The target was the WD repeat-containing and planar cell polarity effector protein fritz homolog from Euteleosteomorpha, possibly a single domain of it. Its binding site was a mostly helical surface with an adjoining loop, where nonpolar patches lay among charged side chains.

Target sequence: ALSGGQLGPGELLQQRLRCGQVDQALGILGAMEWSTMGTECYRALTSVTDYLLRLELDQTREAQLEAALGVFYVPPRPLSDSVVLEYRGPISKYARRFFHHLLRHQRFEKAFLLAVDIGARDLFMV

Starting nanobody (VHH): QVQLVESGGGLVQAEGSLRLSCLVSGDISSFLLMGWYRQAPGKQREFVARIISETGTAYADSVRGRFTISKDNSKKTLYLQMGSLQPEDTAVYYCRLGLGSPYWGQGTQVTVSS

Residues are numbered sequentially along each chain, not by an antibody scheme, and all substitutions were in the binder. Every structure and effect on binding described here came from computation, not experiment.

## Design 1: S29F and S53A

In the starting binder, Ser29 of CDR1 grazed target Gln59 and Thr60, while Ser53 of CDR2 hydrogen-bonded to the backbone of target Asp23 and rested against Leu26. With S29F and S53A, the binder was predicted to grip more tightly, and this design became the current lead. Phe29 packed against target Gln59, whereas Ala53 only brushed Asp23, Leu26 and Gly27. The added aromatic surface may have outweighed the lost hydrogen bond, although neither substitution was tested alone.

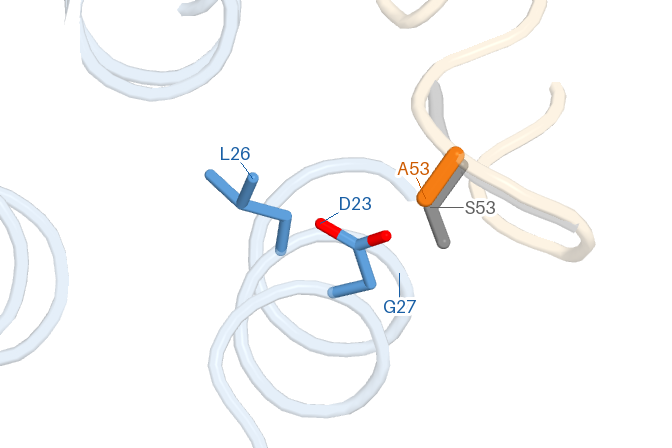
S53A beside target Asp23, Leu26 and Gly27, with the old side chain gray, the new one orange and target residues blue. Only one of the repeated predictions is pictured each time, with dashes for its possible hydrogen bonds; the text counts only contacts that most of the models share.

## Design 2: A58P and L99M

Binder Ala58 lay against target Pro76, and Leu99 of CDR3 against target Glu66, Leu69 and Leu114. Predicted affinity was severely compromised by A58P with L99M. No reliable pose emerged. Proline may have distorted the backbone, or flexible methionine may have fitted less well than branched leucine.

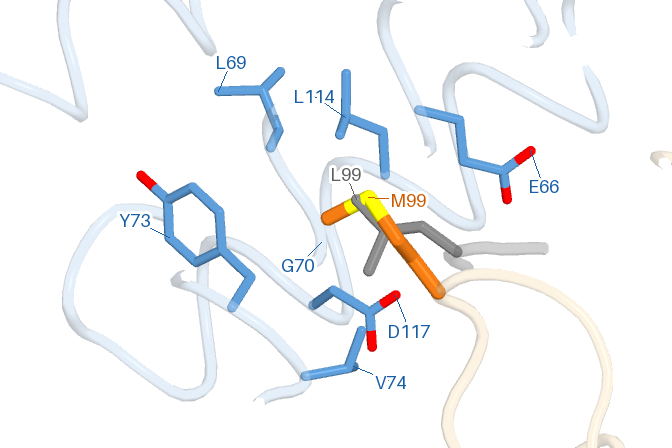
L99M among target residues including Glu66, Leu69 and Leu114.

## Design 3: I52W and L99D

Binder Ile52 packed against target Leu26 and Gly30, while Leu99 occupied its largely nonpolar patch. As a result of I52W and L99D, computed affinity fell sharply. The binder could not be placed with confidence. Tryptophan may have crowded the target helix, and burying aspartate among leucines would be costly.

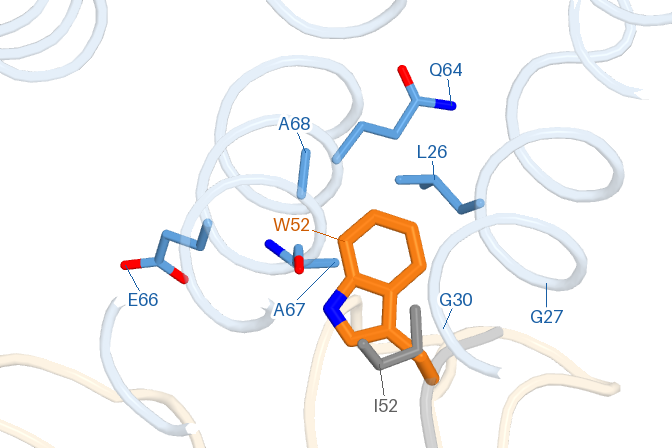
I52W superposed on the lead's pose, near target Leu26, Gly27 and Gly30.

## Design 4: L32N and A53S

Binder Leu32 rested on target Ala63 and Gln64, and Ala53 lightly touched target Asp23, Leu26 and Gly27. For predicted binding, L32N with the reversion A53S was very harmful. Ser53 packed against target Leu26, but Asn32 only skimmed Ala63 and Ala67. Losing leucine's nonpolar cover was a plausible cause, though the reversion may have contributed.

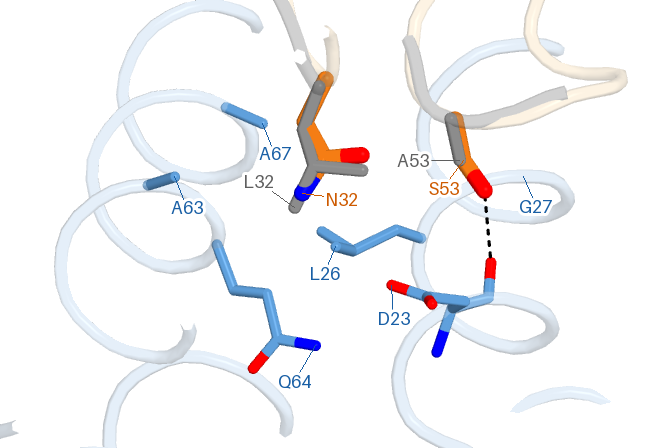
L32N and A53S with target Asp23, Leu26, Ala63 and Gln64.

## Design 5: S30D and L33F

Binder Ser30 barely reached target Ala63, and Leu33 sat on target Ala67. Carrying S30D and L33F, the binder was expected to grip about as tightly as the current lead, which was retained. Asp30 packed against target Ala63, and Phe33 spread across Ala67, Gly70 and Val74. The broader contact brought no evident net benefit.

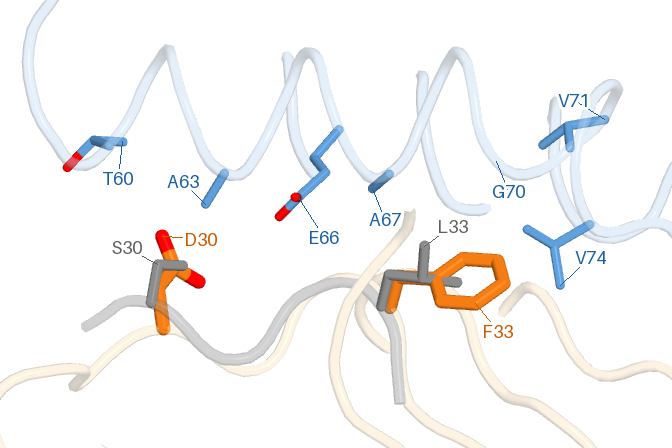
L33F and S30D near target Ala63, Ala67, Gly70 and Val74.

## Design 6: L33F and R96V

L33F again replaced the leucine on target Ala67, now alongside R96V. Binder Arg96, initially salt-bridged to target Asp117, only grazed Val74 in the current lead. Modelled affinity was greatly compromised. The pose changed: Phe33 met target Leu69, Gly70, Tyr73, Val74 and Asp117, with a backbone hydrogen bond to the last, while Val96 made no stable contact. Since L33F had been tolerated in Design 5, removing arginine was the likelier cause.

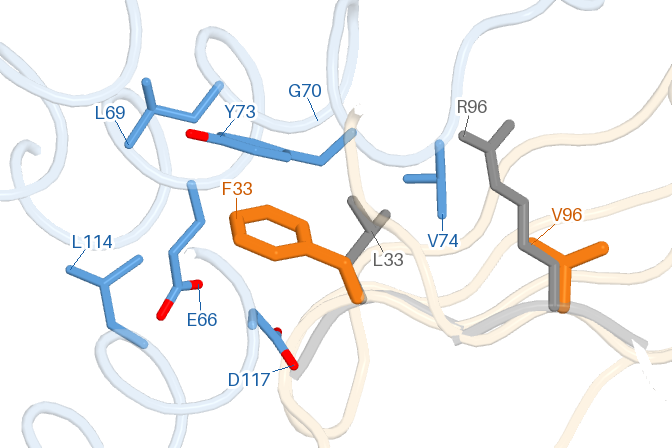
L33F and R96V near target Tyr73, Val74 and Asp117, with the old binder superposed on the variant's pose.

## Design 7: S30N and T57S

Binder Ser30 and Thr57 made only glancing contacts, the former with target Ala63 and the latter with target Gly30 and Ala31. Following S30N and T57S, predicted affinity decreased. Asn30 brushed target Thr60 and Ala63, and Ser57 brushed Gly30 alone. Such small contact changes did not clearly explain the decline.

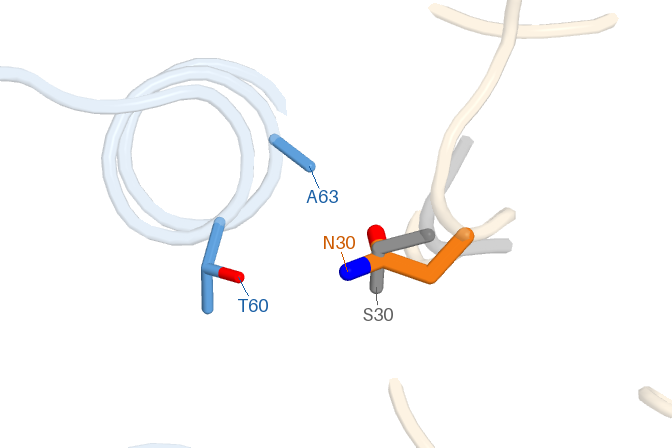
S30N beside target Thr60 and Ala63.

## Design 8: S30K and T57L

The same two lightly engaged residues were replaced through S30K and T57L. For modelled binding, the pair was beneficial, and both entered the current lead. Lys30 formed a salt bridge with target Asp23 and packed against Thr60, while Leu57 still only grazed target Gly30 and Ala31. Lysine's reach and positive charge offered the clearest explanation, although its effect was not isolated.

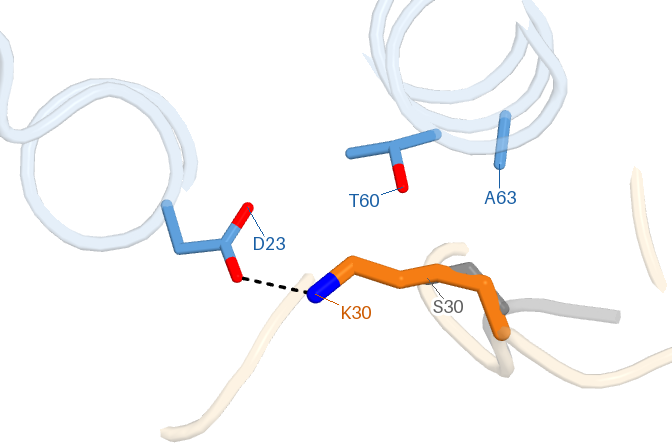
S30K with target Asp23, Thr60 and Ala63.

## Design 9: K30D and S101P

Binder Lys30 engaged target Asp23 and Thr60, while Ser101 of CDR3 barely met target Asp117. Once K30D and S101P were made, the predicted grip was looser than the current lead's. Pro101 packed against target Leu113 and Val116, and Asp30 against Ala63. The lost salt bridge probably outweighed any benefit from proline.

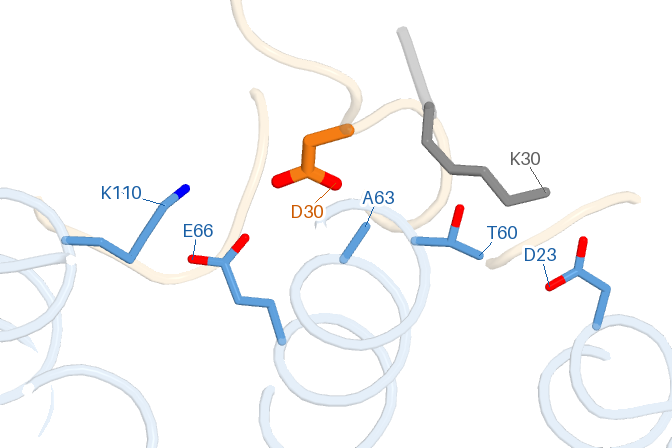
K30D near target Asp23, Thr60 and Ala63.

## Design 10: F29L and T55V

Binder Phe29 leaned on target Gln59, and Thr55 skimmed target Gly27, Ile28 and Ala31. Computed affinity was badly compromised by F29L with T55V. Leu29 had no lasting contact, Val55 grazed only target Gly27, and binder Lys30 lost its packing on target Thr60. The aromatic ring may have steadied this stretch of CDR1, though the threonine hydroxyl could also have mattered.

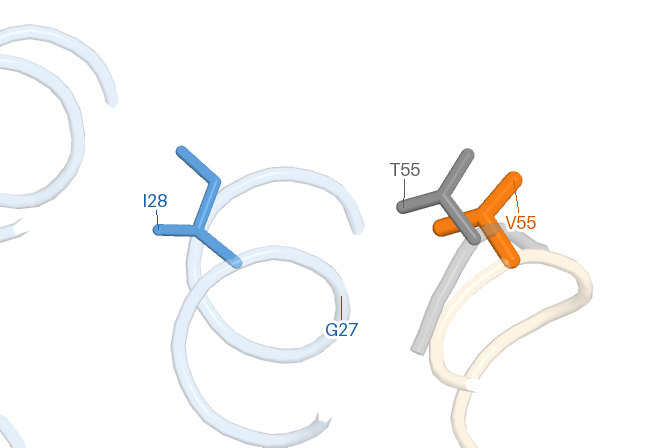
T55V beside target Gly27 and Ile28.

## Design 11: I52K and A53H

Binder Ile52 and Ala53 both rested on target Leu26, with Ile52 also covering Gly30. With I52K and A53H, predicted affinity dropped steeply. In a different pose, Lys52 hydrogen-bonded to the backbone of target Tyr73, and His53 met target Pro75. The closely packed surface around Leu26 apparently could not accommodate this larger, more polar pair.

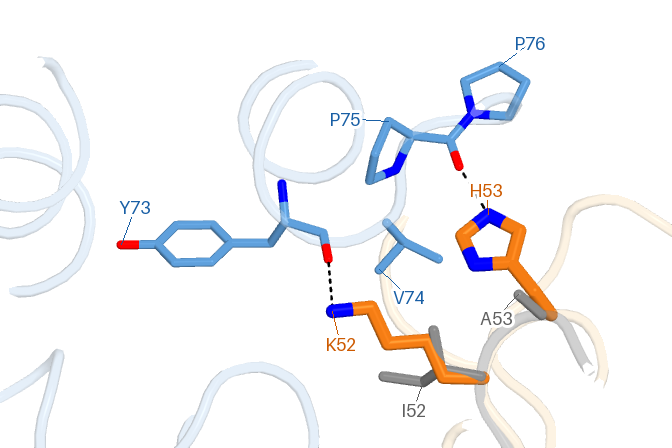
I52K and A53H near target Tyr73 and Pro75, with the old binder superposed on the variant's pose.

## Design 12: S101P and P102A

In the current lead, binder Ser101 grazed target Asp117, and Pro102 had no consistent contact. For predicted binding, S101P with P102A was beneficial, and both were carried forward. Pro101 packed against target Leu113, and the Ala102 backbone hydrogen-bonded to target Asp117. Elsewhere, binder Phe29 gained contact with target Thr60, Leu99 reached target Ile118, and the Gly100 backbone bonded to target Lys110. Shifting the proline probably reseated CDR3 while freeing a backbone NH at position 102, a donor that proline lacks.

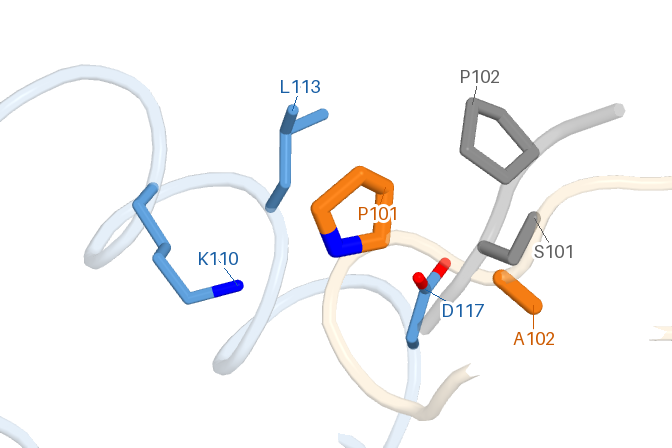
S101P and P102A with target Lys110, Leu113 and Asp117.

## Design 13: L57I and R96S

Binder Leu57 lightly touched target Gly30 and Ala31, and Arg96 now packed against target Val74. After L57I and R96S, the binder was expected to hold more loosely than the current lead. Neither new residue kept a steady contact. Binder Ala102 gained target Leu113, but Leu99 lost target Leu114 and Ile118, and Gly100 lost its bond to target Lys110. Together with Design 6, this suggested that Arg96 helped position CDR3.

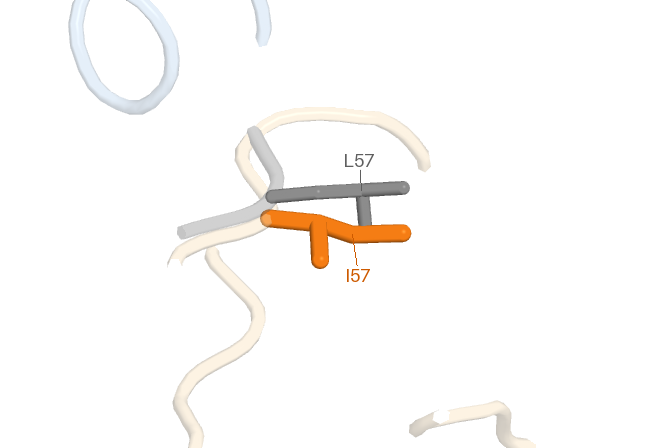
L57I, with no target residue close enough to be drawn.

## Design 14: R50H and Y59N

Binder Arg50 hydrogen-bonded to the backbone of target Gly30 and packed against Gly30 and Pro76, while Tyr59 brushed target Arg77. Predicted affinity was heavily compromised by R50H with Y59N. His50 retained only target Pro76. The Asn59 backbone bonded to target Arg77 and Ala102 gained target Leu113, but binder Ala53, Arg96 and Leu99 lost target Asp23, Val74 and Leu69, respectively. Histidine was probably too short to replace arginine's bridge across the site.

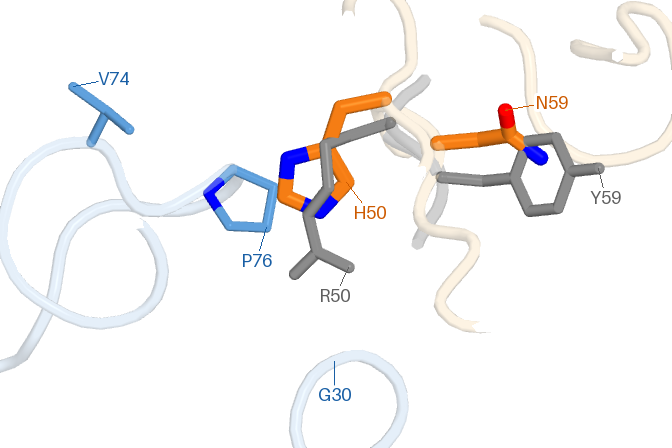
R50H and Y59N with target Gly30, Val74 and Pro76.

## Design 15: G56L and G100Q

Binder Gly56 skimmed target Gly27, Gly30 and Ala31, and the Gly100 backbone bonded to target Lys110. As a result of G56L and G100Q, modelled affinity decreased greatly. No dependable pose was found. Either glycine may have permitted a tight turn or close approach that a side chain obstructed.

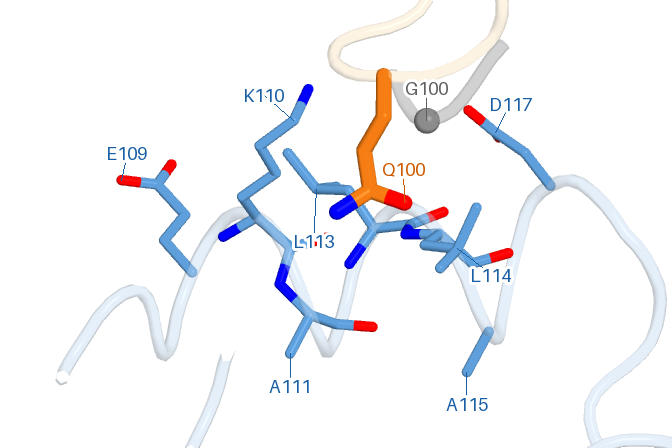
G100Q superposed on the lead's pose, near target Lys110, Leu113, Leu114 and Asp117.

## Design 16: L33K and L57Y

Binder Leu33 covered target Ala67, and Leu57 bordered target Gly30 and Ala31. For predicted binding, L33K with L57Y was highly damaging. The pose was too uncertain to assign contacts. Lysine may have brought charge onto a nonpolar patch that accepted leucine or phenylalanine, and tyrosine may have been too bulky.

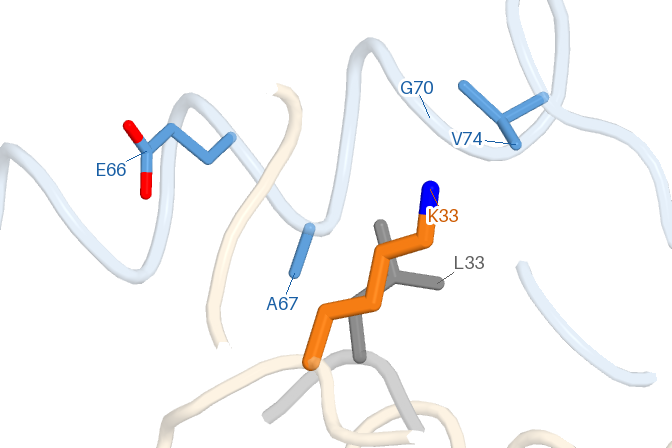
L33K near target Glu66, Ala67, Gly70 and Val74.

## What the predictions favored

The best design overall was Design 12, combining S29F, S30K, S53A, T57L, S101P and P102A. It had a confidently modelled interface and was predicted to bind far better than the starting nanobody.

Final sequence: QVQLVESGGGLVQAEGSLRLSCLVSGDIFKFLLMGWYRQAPGKQREFVARIIAETGLAYADSVRGRFTISKDNSKKTLYLQMGSLQPEDTAVYYCRLGLGPAYWGQGTQVTVSS

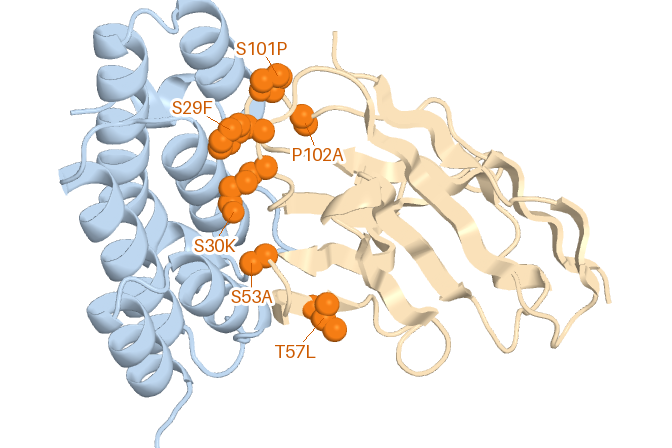
The final complex, with the target pale blue, the binder pale orange and side chains that differ from the start as orange spheres.

Because substitutions came in pairs, individual preferences remained inferences. In CDR1, the predictions favored an aromatic residue at 29 against target Gln59 and Thr60, a long positive side chain at 30 for target Asp23, and nonpolar residues at 32 and 33 over target Ala63 and Ala67.

In CDR2, they favored Arg50 reaching the backbone of target Gly30, with compact nonpolar residues at 52 and 53 on target Leu26. Binder Phe47 and Ala58 flanked target Pro76, and binder Asp61 paired with target Arg77, although the framework contacts were never varied.

In CDR3, they favored Arg96 against target Val74, Leu99 among target Leu69, Leu114 and Ile118, and a Gly100-Pro101-Ala102 segment that packed against target Leu113 and offered backbone hydrogen bonds to Lys110 and Asp117.

The predictions argued against polar or charged replacements on the nonpolar patches, bulk at binder positions 52 and 53, shortening Arg50 or Arg96, and adding side chains at Gly56 and Gly100.